# Mutating a nanobody against the toxin RelE

The target is the addiction module toxin RelE from Campylobacterales: MYKLDFFEEVESDLLALPQDVFEEANNYFKKYMEDPLKYSQKLFNKDDLNLEGYRKTYIANATYRIVIKVEDNITKIVEVVAVGKREDKEIYKEAYKRISINKSK

The starting nanobody, numbered sequentially like the target: QVQLQESGGGLVQPGGSLTLSCAASGYTSEIILEGWFRQAPGKENEGVAAIGTRKDSPTYADSVKGRFTISRDNAKDTVYLRMNSLKPEDTAIYYCASLGLSDNEDSFDLYWGQGTQVTVSS

Modelled complex:
């Protein structure tokens, strides 16, 4: 079973979700604890946003995304990076920003 | 088994104040989000304010910044929403919500209270 970990910015992401989207996101959080690879798809280096090594889940009829990182080496961890609207690739831009800031620390 | 109980709603005039309370039980380990959402008639549920252990300061929706204050009494496991300068558009059912691990760490889930009505009317 995987442990969940959340970027601190995800609190604000969840507060901004419609209730039904928040509930759907929570259902996926629980699924990630069982099998995160089954419930997510790979992301790639594309359009100057290098998200290789990260994964996404479609929610709310593909209008929202969850972005995660799966660590399956010594400890099994799913790190939730961002949750938000897909429109104009905003969620991927935001996830990339968060990841970049986190690495510089 | 987290259980959330809201209280403190009611009818107030524009410009008035209310304080909502959300008492929690069965919740002791890690909180990702604990806060308030609201649903106005004919509208989607929207987030209002959140306080959790991962940030040093609360998060507010833009529509309530400067008017609402969220706080937590850890000894009572109770979250408060102090609402000042209330407007008719604040009329809604207010729900408290909690996302995180239960006190024995055997479940992760999102919990909602049953809601408390706030009506702002002249």
């Amino acid at each position: 079973m995987y442990k969940l970990d959340f970027f601190e910015e995800v609190e604000s992401d969840l507060l901004a979700l419609p209730q039904d989207v928040f509930e759907e996101a929570n259902n996926y959080f629980k699924k990630y604890m069982e099998d995160p690879l089954k419930y997510s798809q790979k992301l790639f280096n594309k359009d100057d946003l290098n998200l290789e090594g990260y994964r996404k889940t479609y929610i709310a009829n593909a209008t929202y995304r969850i972005v995660i990182k799966v660590e399956d080496n010594i400890t099994k961890i799913v790190e939730v990076v961002a949750v938000g609207k897909r429109e104009d690739k905003e969620i991927y831009k935001e996830a990339y920003k968060r990841i970049s800031i986190n690495k510089s620390k | 088994q987290v259980q959330l109980q809201e209280s403190g709603g009611g009818l107030v005039q524009p410009g008035g104040s209310l304080t909502l309370s959300c008492a929690a039980s069965g919740y002791t380990s890690e909180i990702i989000l604990e806060g308030w959402f609201r649903q106005a008639p004919g509208k989607e549920n929207e987030g209002v304010a959140a306080i959790g252990t991962r940030k040093d300061s609360p998060t507010y929706a833009d529509s309530v910044k400067g008017r609402f204050t969220i706080s937590r009494d850890n000894a009572k496991d109770t979250v408060y929403l102090r609402m000042n300068s209330l407007k008719p558009e604040d009329t809604a059912i207010y729900y408290c919500a909690s996302l995180g691990l239960s006190d024995n760490e055997d479940s992760f889930d999102l919990y909602w209270g049953q809601g408390t009505q706030v009506t702002v009317s002249s």

All structures and binding effects here are computed, not measured, and may be mistaken.

## Step 1: L99M and D109Q

In the binder's CDR3, L99 touches target F22, while D109 hydrogen-bonds to N26 and forms a salt bridge with K30. What do a flexible methionine and a neutral amide do?

Prediction: The variant is far less likely to bind, by the model, and has no reliable placement. Losing the charge that pairs with K30 may contribute.

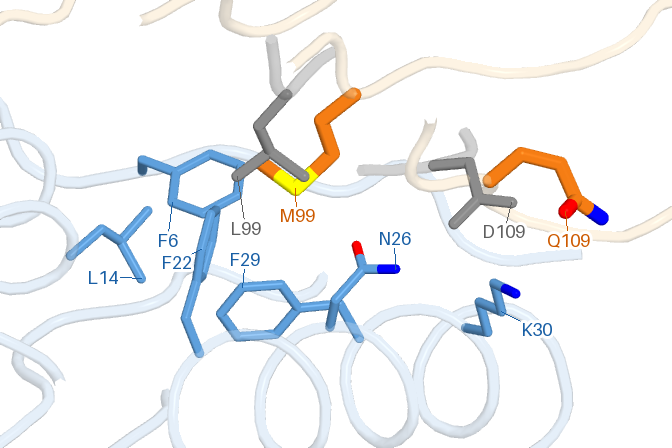
L99M and D109Q near target F22, N26 and K30, with old side chains gray, new ones orange and target residues blue. Only one of the repeated predictions is pictured each time, with dashes for its possible hydrogen bonds; the discussion ignores those that don't recur across predictions.

## Step 2: D109E and L110I

Beside D109, binder L110 rests against target F22, E23 and N26. What if both get close chemical relatives?

Prediction: The calculation strongly disfavors them, and the pose is uncertain. Charge and hydrophobicity are preserved, so length or branching probably matters.

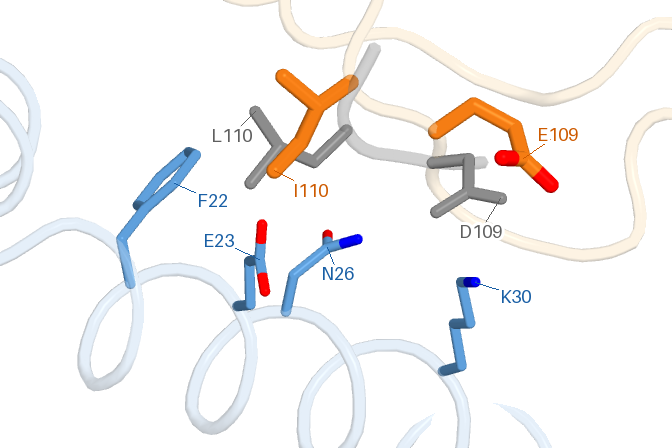
D109E and L110I beside target F22, E23, N26 and K30.

## Step 3: I32V and K55N

I32 in CDR1 touches target F6, and K55 in CDR2 hydrogen-bonds to target S12. Do shorter side chains suit them?

Prediction: Binding is less likely, by the model. V32 still reaches F6, but N55 only grazes E8 and E11. Binder R54 also loses its hydrogen bond to the F6 backbone, a possible cause.

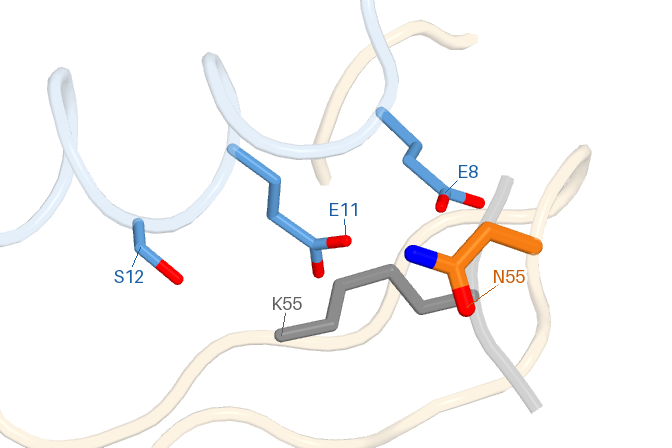
K55N near target E8, E11 and S12.

## Step 4: R54A and K55R

Besides that backbone bond, R54 forms a salt bridge with target D5. Can the arginine move next door, replacing K55?

Prediction: The calculation disfavors the move. A54 makes no lasting contact, and R55 lies against E8, apparently no substitute for pairing with D5.

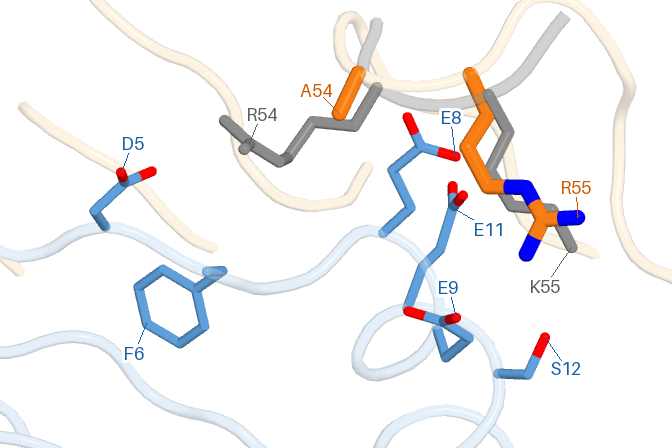
R54A and K55R near target D5, F6, E8 and S12.

## Step 5: E30R and L33M

In CDR1, E30 has no steady partner, while L33 meets target L14, L15 and F22. How do a charge reversal and an unbranched side chain fare?

Prediction: This pair is more likely to bind, by the model, and becomes the best design so far. R30 brushes target L4, and binder M33 touches E11, L14 and F22, while K55 loses its bond to S12. Methionine may mold better to this surface, or arginine may suit nearby acidic D5; their effects cannot be separated.

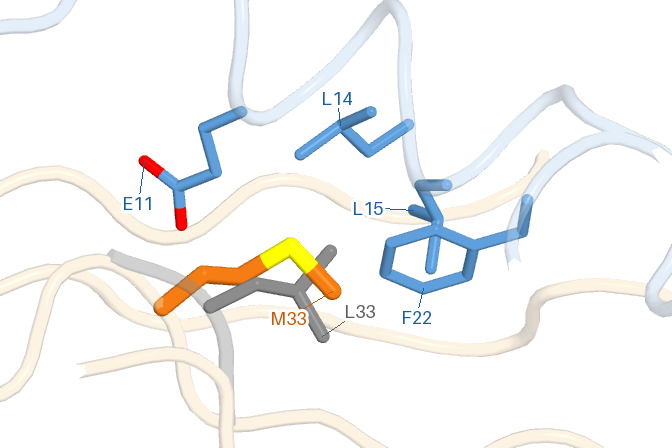
L33M among target E11, L14, L15 and F22.

## Step 6: S107T and F108S

In CDR3, S107 lacks a steady contact, whereas F108 covers hydrophobic target residues L4, F6, F29 and M33. What follows from adding a methyl and removing the ring?

Prediction: Binding is about equally likely, by the model, and neither mutation is kept. T107 skims target K30 and M33. S108 hydrogen-bonds to N26 as D109 lets go of it, and this new bonding perhaps offsets the lost packing.

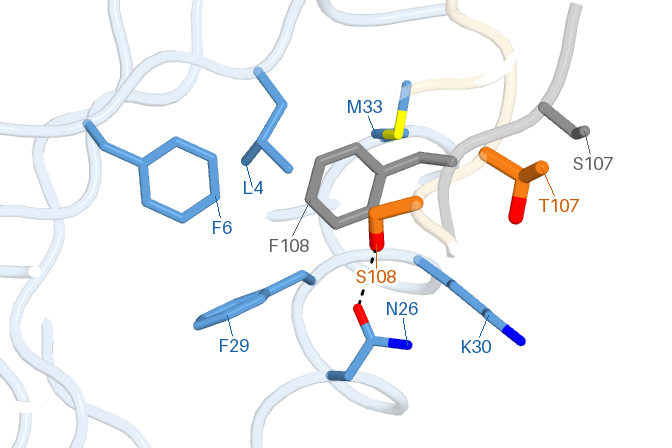
S107T and F108S near target L4, F6, N26 and F29.

## Step 7: L99G and D109R

Binder L99 now only brushes target L14, F22, N26 and F29, while D109 still pairs with K30. What about glycine and a positive charge?

Prediction: The calculation heavily disfavors this variant and finds no dependable pose. Arginine could repel K30, and glycine could loosen the loop.

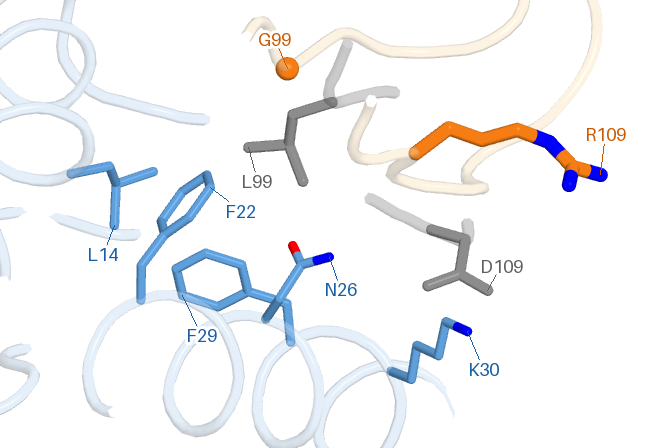
L99G and D109R near target F22, N26 and K30.

## Step 8: I32L and D109L

Binder I32 touches target F6, and D109 holds N26 and K30. Does leucine serve at both positions?

Prediction: Binding becomes much less likely, by the model. L32 meets E11 instead, and L109 scarcely reaches F22. Leucine can form neither of aspartate's polar bonds, which may explain the shift.

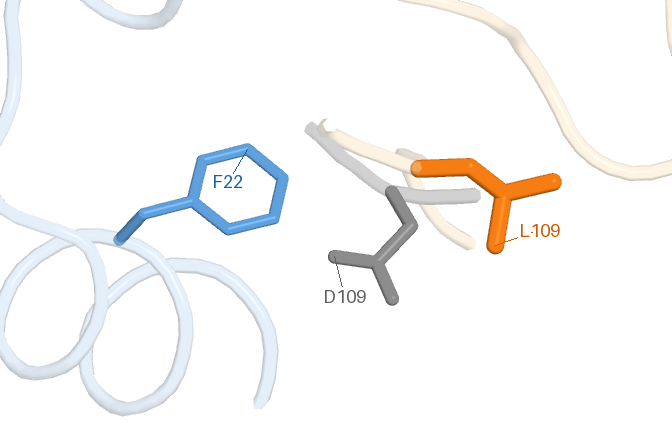
D109L near target F22, with the old binder overlaid on the new pose.

## Step 9: F108Y and D109S

Binder F108 fills the patch around target F6 and F29, next to D109's salt bridge. What happens with a hydroxyl-bearing residue at each?

Prediction: The pair is strongly disfavored by the calculation, with no trustworthy pose. Tyrosine may crowd the patch, and serine offers K30 no charge.

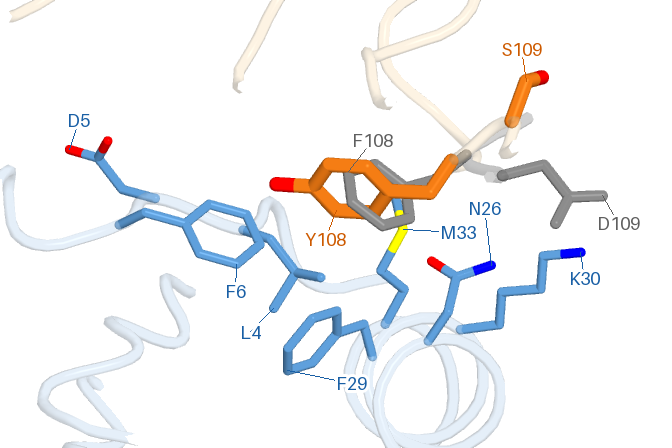
F108Y and D109S near target F6, N26, F29 and K30.

## Step 10: R54P and T59E

In CDR2, R54 engages target D5 and F6, and T59 touches S12 and L15. How do proline and glutamate compare?

Prediction: They make binding less likely, by the model. P54 has no stable contact, and E59 lies against E11 and S12. A salt bridge is gone, and the neighboring acids may repel.

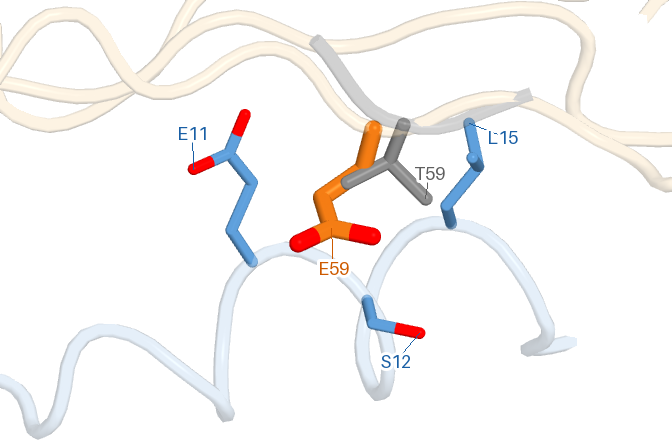
T59E near target E11, S12 and L15.

## Step 11: I51Q and L110F

I51 in CDR2 makes a backbone hydrogen bond to target E11, and L110 touches F22 and N26. Is there a place for an amide and a ring?

Prediction: The calculation weighs heavily against the pair and leaves the pose unresolved. With isoleucine also tried at 110, leucine's shape may matter, though neither change stands alone.

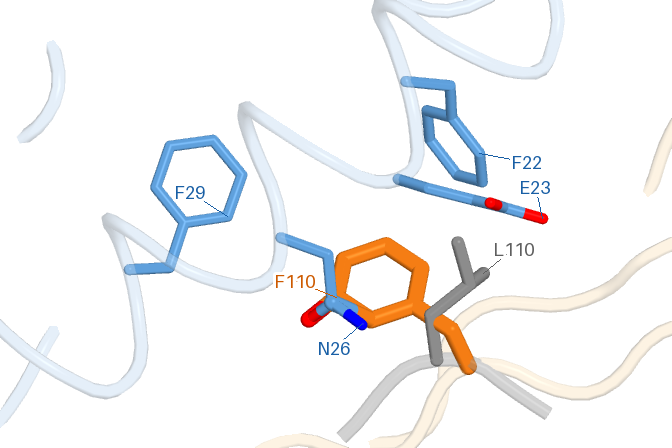
L110F near target F22, E23, N26 and F29.

## Step 12: L99K and D109L

Binder L99 borders a largely hydrophobic target surface, and D109 holds N26 and K30. What if the hydrophobic and charged roles trade places?

Prediction: This variant is far less likely to bind, by the model, with no credible pose. It removes the salt bridge and may bury an unpaired charge.

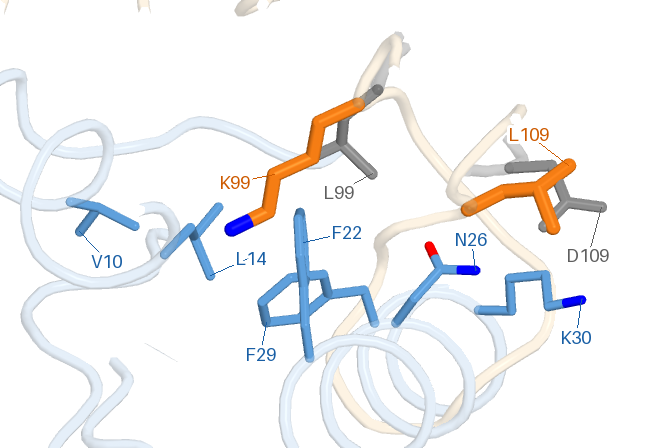
L99K and D109L near target F22, N26 and K30, overlaid on the earlier design's pose.

## Step 13: R54F and K55A

Binder R54 pairs with target D5, and K55 now leans on E8. Can hydrophobic residues take over?

Prediction: The exchange is disfavored by the calculation. F54 spreads across F6, E8, V10 and E11, and A55 touches E11. This acidic stretch seems to prefer positive charges to extra packing.

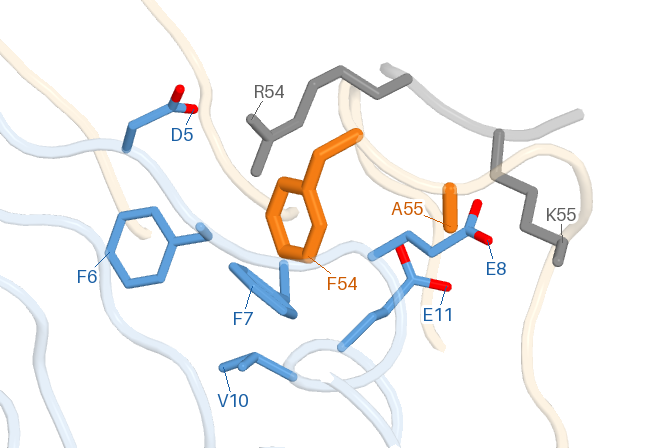
R54F and K55A near target D5, F6, E8 and E11.

## Step 14: I51V and F108Y

Binder I51 contacts target E11 through its backbone, and F108 sits against L4, F6, F29 and M33. What do one carbon fewer and one hydroxyl more do?

Prediction: By the model, binding is much less likely and the pose unclear. Contacts offer no explanation, though F108Y also appears in step 9, suggesting that its hydroxyl fits poorly.

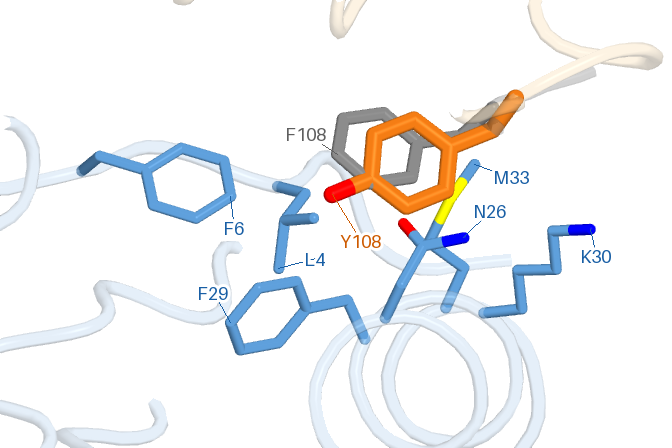
F108Y near target L4, F6, F29 and M33.

## Step 15: R54W and L99I

Binder R54 bonds to target D5 and F6, while L99 lightly touches F22 and its neighbors. How do a large ring and a leucine isomer fare?

Prediction: The calculation strongly disfavors them. W54 lies against F6 and E11, and I99 against F22. The D5 salt bridge and D109's bond to N26 disappear, so both loops probably suffer.

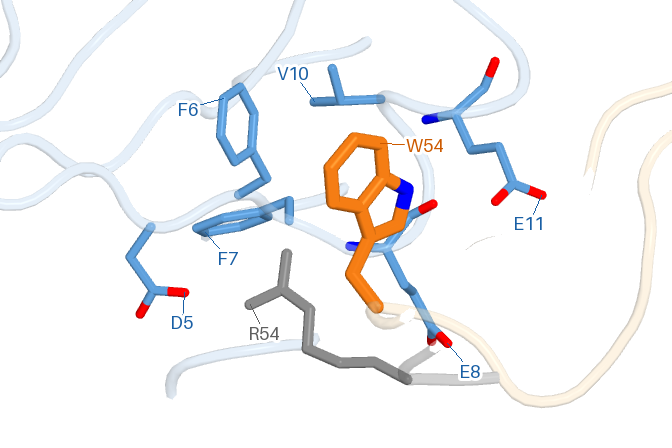
R54W near target D5, F6 and E11.

## Step 16: D106G and F108S

In CDR3, D106 has no steady partner, and F108 covers the hydrophobic patch. What does serine at 108 do alongside a glycine?

Prediction: The pair is favored by the calculation and becomes the best design so far. G106 grazes target M1 and M33. S108 hydrogen-bonds to N26 through both backbone and side chain and touches F29 and K30. Binder L101 gains contact with L4, while D109 releases N26 and K30. Since F108S with S107T is neutral, glycine may help the loop settle around the serine.

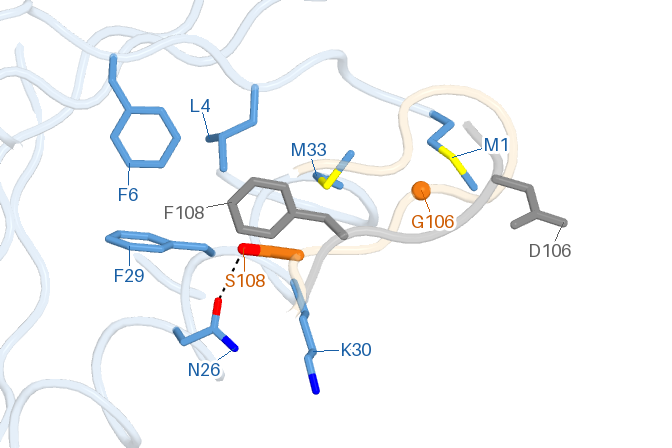
D106G and F108S near target M1, N26, F29 and K30.

## Step 17: L101V

L101 in CDR3 now touches target L4 and F6. What does a shorter, branched side chain do?

Prediction: This single mutation makes the design more likely to bind, by the model, and is kept. V101 meets target L4 and M33. Binder D103 newly touches K3 and hydrogen-bonds to the L4 backbone, suggesting that valine lets the loop approach this strand.

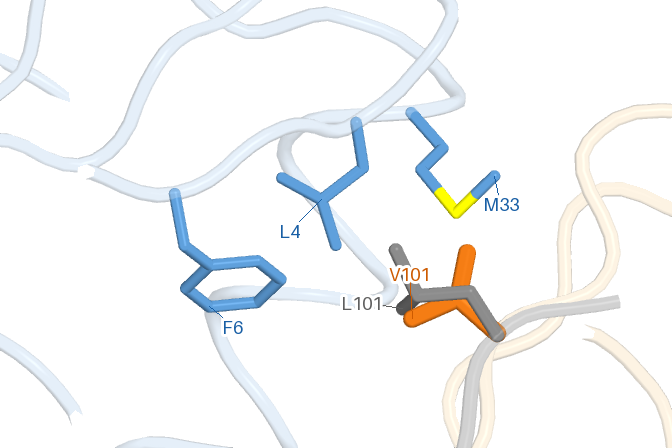
L101V near target L4, F6 and M33.

## What the predictions favor

The best design carries E30R, L33M, L101V, D106G and F108S. It is far more likely to bind than the start, by the model, and its predicted interface is confident.

Final sequence: QVQLQESGGGLVQPGGSLTLSCAASGYTSRIIMEGWFRQAPGKENEGVAAIGTRKDSPTYADSVKGRFTISRDNAKDTVYLRMNSLKPEDTAIYYCASLGVSDNEGSSDLYWGQGTQVTVSS

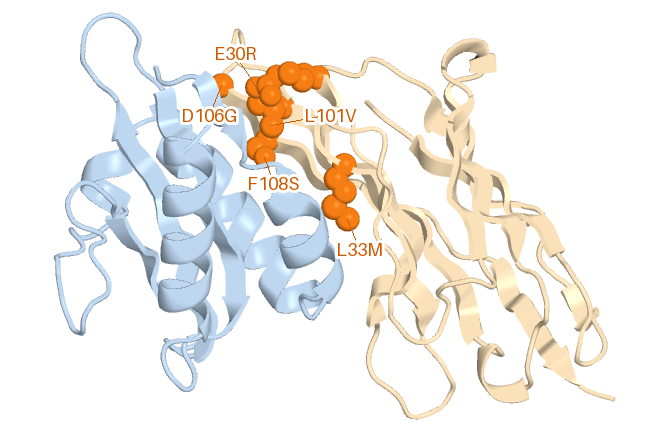
The final complex, with the target pale blue, the binder pale orange and mutated side chains as orange spheres.

The predictions favor hydrophobic cover for target L14, L15 and F22, supplied by binder M33, F37, L110 and W112, with I32 against F6. Around this core, binder N45 and W112 hydrogen-bond to Q19 and E23, and the G52 backbone to E11. The acidic target residues D5 and E8 suit positive R54 and K55.

In CDR3, the calculation favors small residues: V101 against target L4 and M33, flexible G106, and polar S108 at N26. Binder R30 and D103 hydrogen-bond to the L4 backbone.

Changes to avoid include tyrosine at 108 and replacing I51, R54, L99, D109 or L110, though all are tested only in pairs. D109 appears important while F108 is present; its role beside S108 is untested.